# Changing a nanobody against a polymerase beta nucleotidyltransferase domain protein

The target is a polymerase beta nucleotidyltransferase domain-containing protein.

Target sequence: MELEKLPKSIQDELNIAKEIILTAGAKEIYIFGSIARGDYSDNSDIDLAIIGLEKSKFFHVYGELLEKLRHDIDVIGLDYDNEFSTELKKSGTLIRVA

Starting nanobody, numbered sequentially along the chain: QVQLQESGGGLVQAGGSLKLSCTASGLTGRILHMGWFRQIARKKREFVASIFNENGDTNYLDSVKGRFIISRDDAKNTLYLQMNSLKPEDTAVYYCAAEVKVRDGDILILKWYWGQGTQVTVSS

Here is the predicted structure of the unmutated complex.
């Protein structure tokens, strides 16, 4: 996928999200879900998978994203060893954005 | 689909205690993470406490550490927040939130769900 072909509204939101998440100490950020599959609209959820964010900061980061972004946002720690992140790594489409 | 129902809010004097509950229903998905947020009047929502369901790790807003205790009862699908030593600045609408793995046909979806909120008022 070419990220530059995404709607500008989504690109701007991704840039805001990247700043928040990296500032909190994350190491890698990926998109998944409808945007990563190329199956999106201007109102699509922005689904983010993160590596290297401490669990103690996860809910603070989610709260900050919720307050600053206009799209519905979903985040998961890809290295948190839960059923969703295991399944996503195994069979999902992940596109690195930071 | 997941629905969250809060209860246990109310009016209490400073120094008092309340216990909030949040019961999850809706069944075809797994709850990964749960937590409490609050909205103090004229302020943005802030994180209060969380629990990671798969390993039980808990996290707290610094200003509530030692006063608030998050816990869960898996048999009842219920999240609790025991709030002790309440202060007037704890006055807020408290929201339960859960991050849930959901299936839509063959598509795996991650989605946040929110309760409607319960008012906690702490009088001085």
């Amino acid at each position: 996928m070419e990220l530059e072909k995404l709607p500008k509204s989504i690109q701007d939101e991704l840039n805001i999200a990247k700043e928040i998440i990296l500032t909190a100490g994350a190491k890698e950020i990926y998109i998944f879900g409808s945007i990563a599959r190329g199956d999106y609209s201007d109102n699509s959820d922005i689904d983010l998978a993160i590596i290297g964010l401490e669990k103690s900061k996860f809910f603070h980061v989610y709260g900050e994203l919720l307050e600053k972004l206009r799209h519905d946002i979903d985040v998961i720690g890809l290295d948190y060893d839960n059923e969703f992140s295991t399944e996503l790594k195994k069979s999902g489409t992940l596109i690195r954005v930071a | 689909q997941v629905q969250l129902q809060e209860s246990g809010g109310g009016l209490v004097q400073a120094g008092g205690s309340l216990k909030l509950s949040c019961t999850a229903s809706g069944l075809t998905g797994r709850i990964l993470h749960m937590g409490w947020f609050r909205q103090i009047a004229r302020k943005k929502r802030e994180f209060v406490a969380s629990i990671f369901n798969e390993n039980g790790d808990t996290n707290y807003l610094d200003s509530v550490k030692g006063r608030f205790i998050i816990s869960r009862d898996d048999a009842k699908n219920t999240l609790y927040l025991q709030m002790n030593s309440l202060k007037p600045e704890d006055t807020a609408v408290y929201y339960c939130a859960a991050e849930v793995k959901v299936r839509d046909g063959d598509i795996l979806i991650l989605k946040w769900y929110w309760g409607q909120g319960t008012q906690v008022t702490v009088s001085s």

None of these binders has been made or assayed, so every structure and outcome is a prediction.

## R30D + L110I

The binder's R30 forms a salt bridge with target E83, and its L110 rests against target F32, D74, I76 and F84. What happens when they become aspartate and isoleucine?

Computed binding goes down, and the parent sequence stays. D30 finds no lasting partner, while I110 touches target Y80 instead. Both the lost charge pair and the altered packing could contribute.

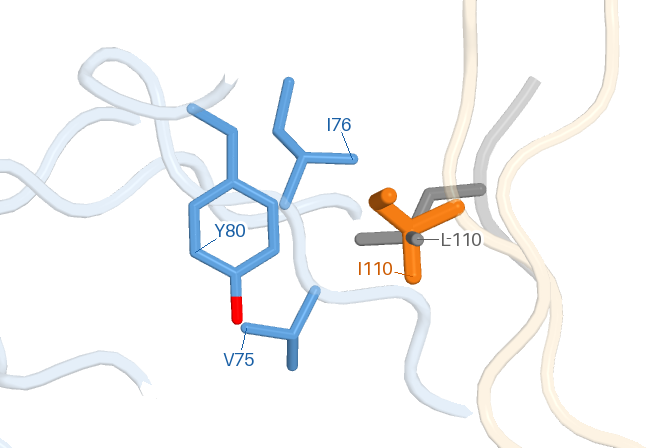
L110I near target V75, I76 and Y80, with the old binder laid onto the new pose (old side chain gray, new one orange, target blue). Only one of the repeated predictions is pictured each time, with dashes for its possible hydrogen bonds; the text goes by what most predictions agree on, which may be fewer bonds.

## F52Y

In CDR2, the binder's F52 sits among target K55, F58, F59 and Y80. How does an added hydroxyl fare?

The mutant ranks far lower and is dropped. It cannot be placed reliably on the target, so the cause is uncertain, but this pose may leave little room for a polar tip.

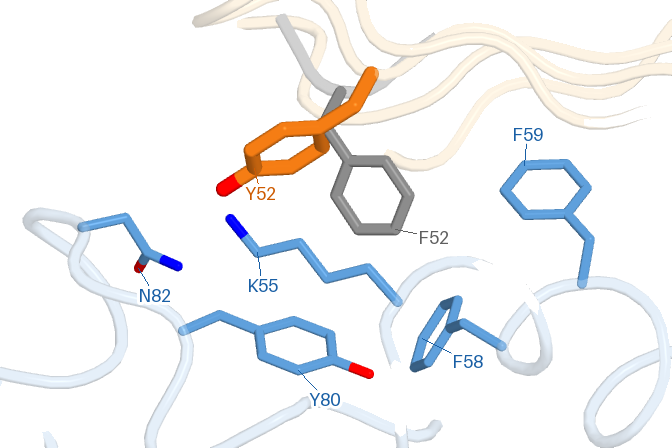
F52Y beside target K55, F58, F59, Y80 and N82.

## E54G

The binder's E54, also in CDR2, lies against target N82. What does removing its side chain do?

The predicted effect is strongly negative, so glutamate stays. No dependable pose emerges. Glycine may loosen the loop as well as give up the contact.

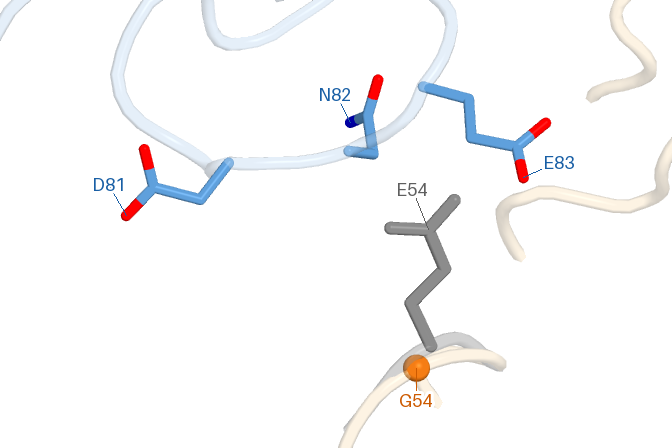
E54G laid onto the earlier pose, near target D81, N82 and E83.

## H33N + W112I

H33 in CDR1 touches target F58 and F59, while W112 in CDR3 meets target F59, Y62 and D74. What follows when both get smaller?

Computed binding goes up, and this mutant becomes the parent sequence. N33 hydrogen-bonds to the backbone of target K55, and I112 lies against target F58, F59 and Y62. The pose shifts: binder R30 loses its salt bridge, and binder N59 gains a hydrogen bond to the backbone of target S56. The smaller pair may settle better around the target's aromatic rings, though neither change can be credited alone.

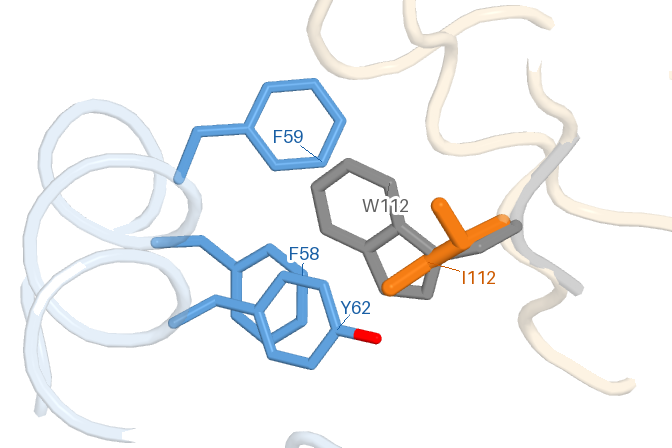
W112I near target F58, F59 and Y62, with the old binder laid onto the new pose.

## E99H

E99 in CDR3 lies against target F58 and F59. How does histidine compare?

It is predicted to be helpful and joins the parent sequence. H99 touches the same rings, and binder L108 gains a backbone-to-backbone hydrogen bond with target E83. A largely neutral ring probably suits this nonpolar patch better than a carboxylate, which is costly to shield from water.

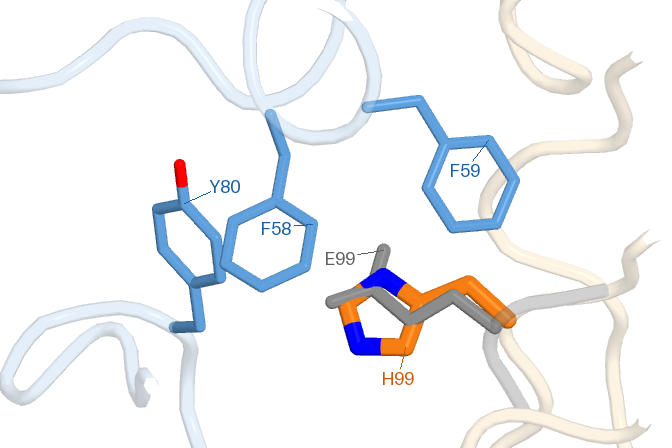
E99H beside target F58, F59 and Y80.

## R103K + D106F

In CDR3, R103 now has no consistent partner and D106 only grazes target E83. What do lysine and phenylalanine do here?

Computed binding holds level, and neither change is kept. K103 stays unengaged and F106 remains at the fringe of E83, probably too peripheral to matter.

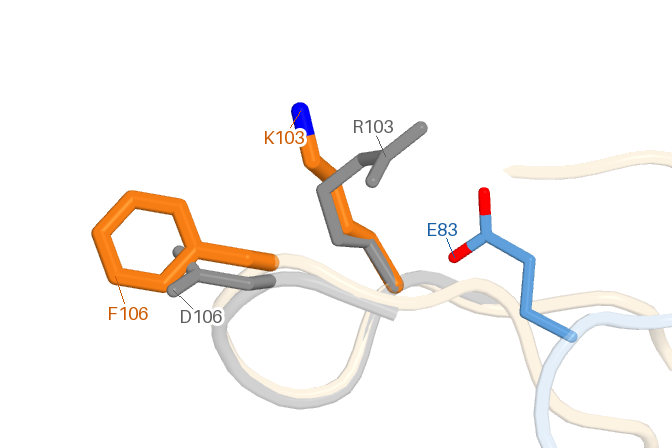
D106F and R103K with target E83.

## I112N

The binder's I112 rests on target F59 and Y62. What if a polar side chain of similar size replaces it?

This mutant ranks lower and is set aside. N112 touches the same rings but makes no hydrogen bond to the target, so it may be partly buried without compensation. Elsewhere, binder K101 trades a hydrogen bond to the backbone of target D81 for a salt bridge with target D79.

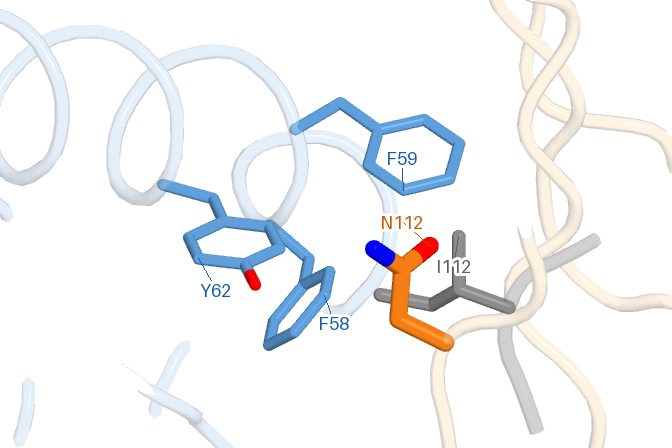
I112N beside target F58, F59 and Y62.

## N59W

N59 in CDR2 hydrogen-bonds to the backbone of target S56. How does tryptophan fare in its place?

The change is predicted to be harmful and is discarded. W59 leans on S56 without the hydrogen bond, and the added bulk apparently offers too little in return.

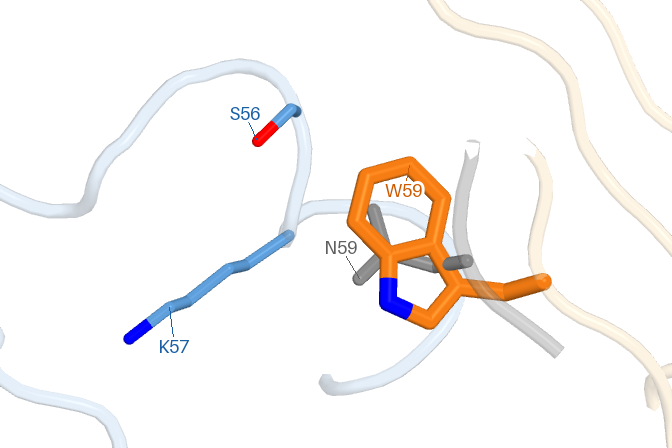
N59W next to target S56 and K57.

## H99M + I107K

In CDR3, H99 meets target F58 and F59, and I107 touches target E83. What comes of methionine and lysine?

Computed binding falls, leaving the parent sequence in place. M99 still reaches both rings, but K107 only skims target E87, and binder K101 and L108 each lose a hydrogen bond. Either the missing histidine ring or a disturbed loop could be responsible.

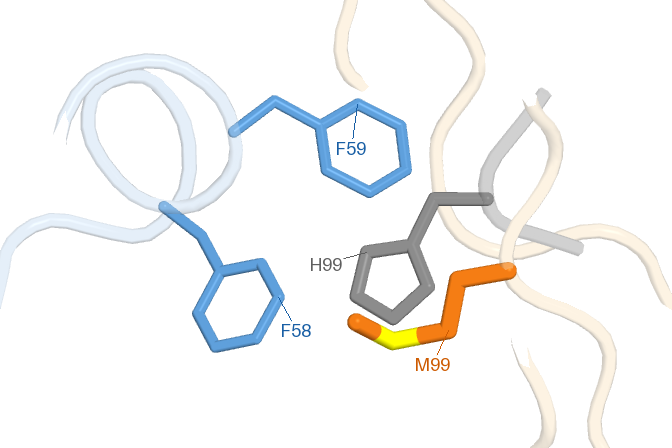
H99M beside target F58 and F59.

## D106N + L110F

The binder's D106 brushes target E83, and its L110 now contacts target Y80. What happens with an amide at the first and a ring at the second?

The predicted effect is neutral, and the pair is not adopted. N106 remains marginal, F110 meets target N82, and binder L32 picks up Y80. The contacts seem to be redistributed without a net gain.

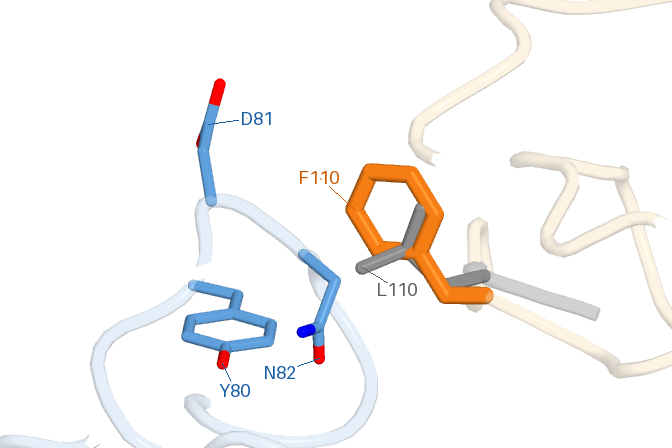
L110F near target Y80, D81 and N82.

## F52Y + L108W

The binder's F52 now lies against target K55 and S56, while its L108 bonds to target E83 through the backbone. How do tyrosine and tryptophan fare?

They are predicted to be harmless, though the parent sequence stays. Both positions keep their contacts, as expected at 108, where the main chain does the bonding. The shifted pose may give Y52 room that it lacks in the starting design.

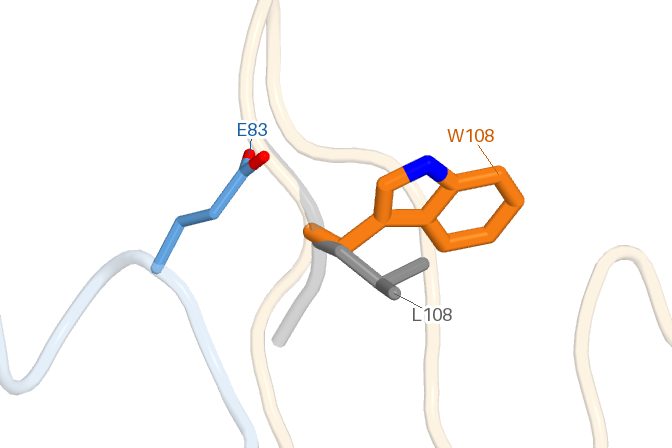
L108W beside target E83.

## G35D + R103I

G35 in CDR1 is just within reach of target F59, and binder R103 has no regular partner. What do aspartate and isoleucine bring?

Computed binding drops sharply, and both are rejected. There is no trustworthy pose to inspect. A charge crowded against F59 is the likelier culprit, but this pair does not isolate it.

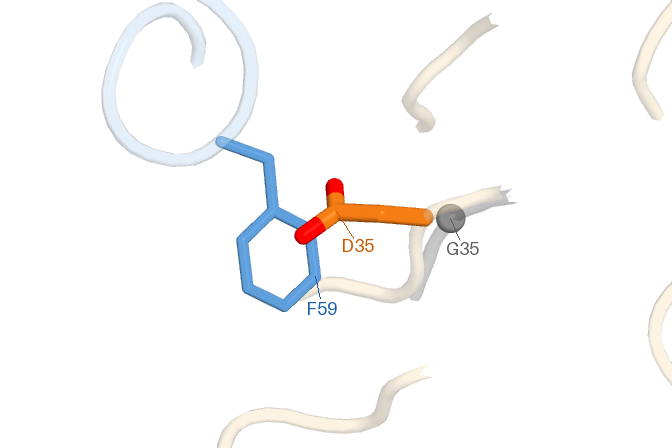
G35D laid onto the earlier pose, beside target F59.

## I109E + I112N

In CDR3, I109 grazes target F84, and I112 rests on target F59 and Y62. What happens when both turn polar?

The mutant ranks higher and becomes the parent sequence. N112 keeps Y62 and now hydrogen-bonds to target D74 and the backbone of target V75. Binder N33 gains a hydrogen bond to target Y80, while binder N59 and K101 lose theirs to the target backbone.

I112N alone ranks lower against the same parent sequence, so its effect depends on I109E. Satisfying the amide plausibly explains the gain, but E109 still only grazes F84, and the contacts do not show how it helps.

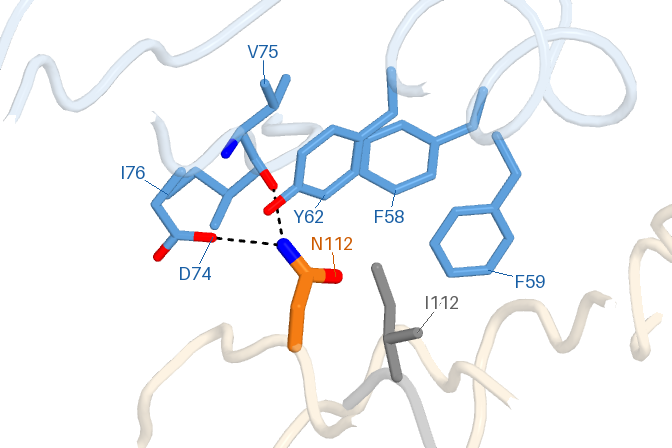
I112N among target F58, F59, Y62, D74, V75 and I76.

## N33G + N59D

The binder's N33 touches target F58 and F59 and bonds to target Y80 and the K55 backbone. Its N59 only skims target S56, K57 and H60. What do glycine and aspartate do?

The ranking is about the same, and neither is carried forward. G33 gives up nearly all its contacts, but D59 hydrogen-bonds to target H60, binder F52 reaches target F58 and F59, and binder E54 forms a salt bridge with target K55. These gains may offset the loss.

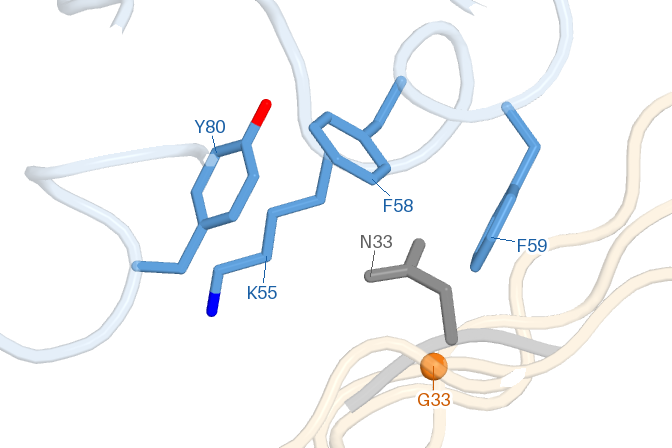
N33G near target K55, F58, F59 and Y80.

## L32V + H99V

L32 in CDR1 touches target Y80. The binder's H99 now contacts target F58, F59, I76 and Y80 and hydrogen-bonds to the backbone of target G77. How does valine serve at both?

The pair is predicted to be very harmful and is dropped. The pose shifts, V32 loses its hold, and V99 keeps the aromatic contacts but loses I76 and G77. Binder N33 also loses its bond to Y80. Valine's short reach and lack of a polar group probably matter, though the blame cannot be divided.

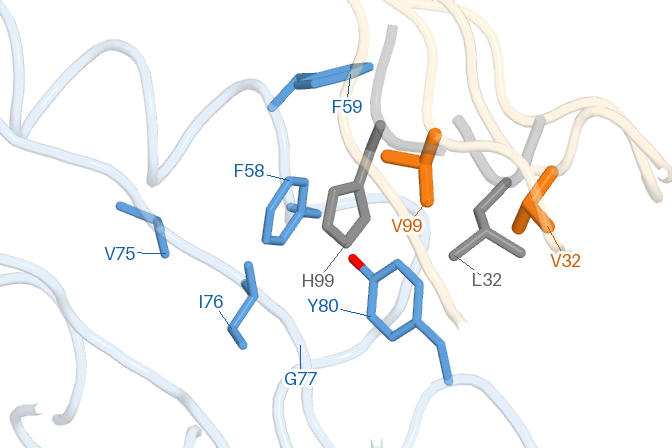
H99V and L32V with target F58, F59, V75, I76, G77 and Y80.

## D57E

D57 in CDR2 sits near another negative charge, the target's E54. What does a longer acid do?

Computed binding is essentially unchanged, so aspartate stays. E57 hydrogen-bonds to target S56, while binder L110 loses contact with target L78. The two effects may cancel.

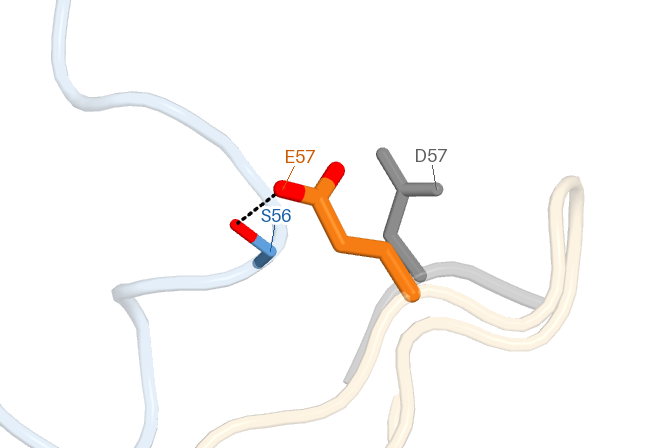
D57E beside target S56.

## F52Y + A97P

The binder's F52 meets target K55, S56 and Y80, and A97, at the start of CDR3, touches target F59. How do tyrosine and proline compare?

The predicted effect is neither positive nor negative, and the parent sequence stands. Both keep the same partners, suggesting that this pose accommodates them without benefit.

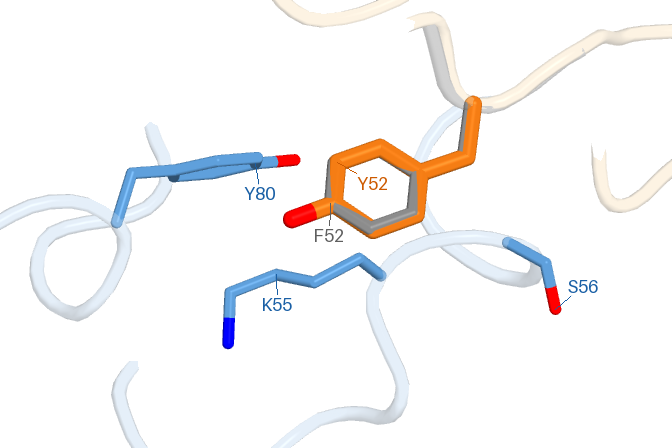
F52Y near target K55, S56 and Y80.

## D106G

D106 in CDR3 now makes no lasting contact with the target. What happens when it becomes glycine?

The change is predicted to be harmless but is not kept. G106 is equally unengaged, consistent with a position outside the interface.

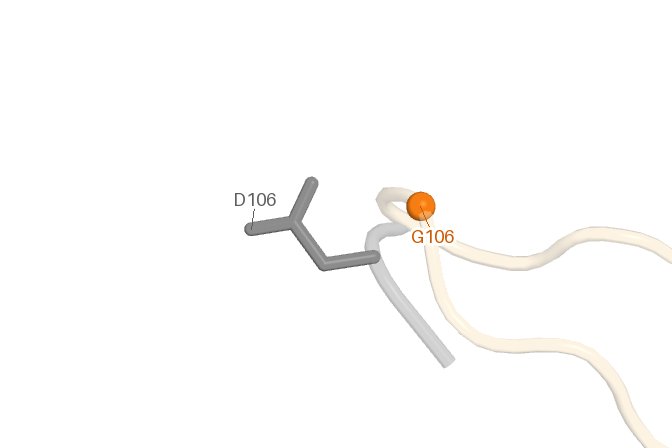
D106G, with no target residue close enough to draw.

## What the predictions favor

The best design carries H33N + E99H + I109E + W112N and ranks far higher than the start, with a confidently predicted interface.

Final sequence: QVQLQESGGGLVQAGGSLKLSCTASGLTGRILNMGWFRQIARKKREFVASIFNENGDTNYLDSVKGRFIISRDDAKNTLYLQMNSLKPEDTAVYYCAAHVKVRDGDILELKNYWGQGTQVTVSS

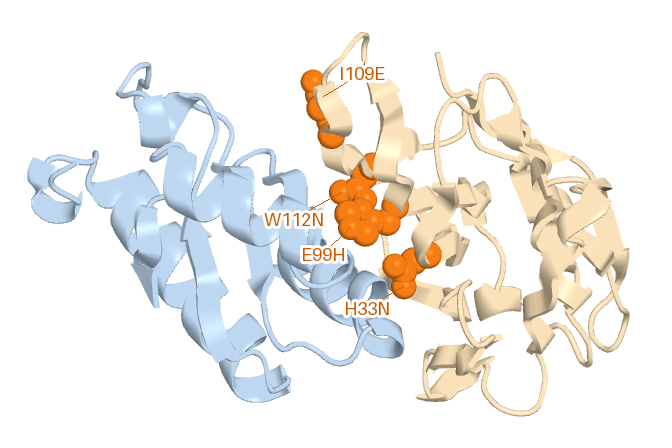
The final complex, with the target pale blue, the binder pale orange and the side chains that differ from the start as orange spheres.

The predictions favor covering the target's helical patch of F58, F59, Y62 and L66, along with nearby Y80. The binder's framework residues F37, F47 and W114 supply aromatic packing on the helix, while its L32 and F52 meet Y80. Binder L110 covers target I76, L78 and F84, and binder K101 pairs with target D81.

Around those rings, the favored side chains are compact, uncharged and able to both pack and hydrogen-bond. Histidine at binder position 99 has the clearest support. Asparagine suits 112 when accompanied by E109, where it reaches target D74 and V75. Asparagine also fits 33, although glycine there ranks similarly when paired with D59.

The predictions argue against an acid facing F58 and F59, an amide at 112 without partners, tryptophan at binder position 59, and valine at both 32 and 99. In the starting pose they also disfavor binder E54G and F52Y, though the latter is tolerated in later pairs, so each change needs judging in its current setting. None of the replacements at the binder's peripheral position 106 offers a predicted gain.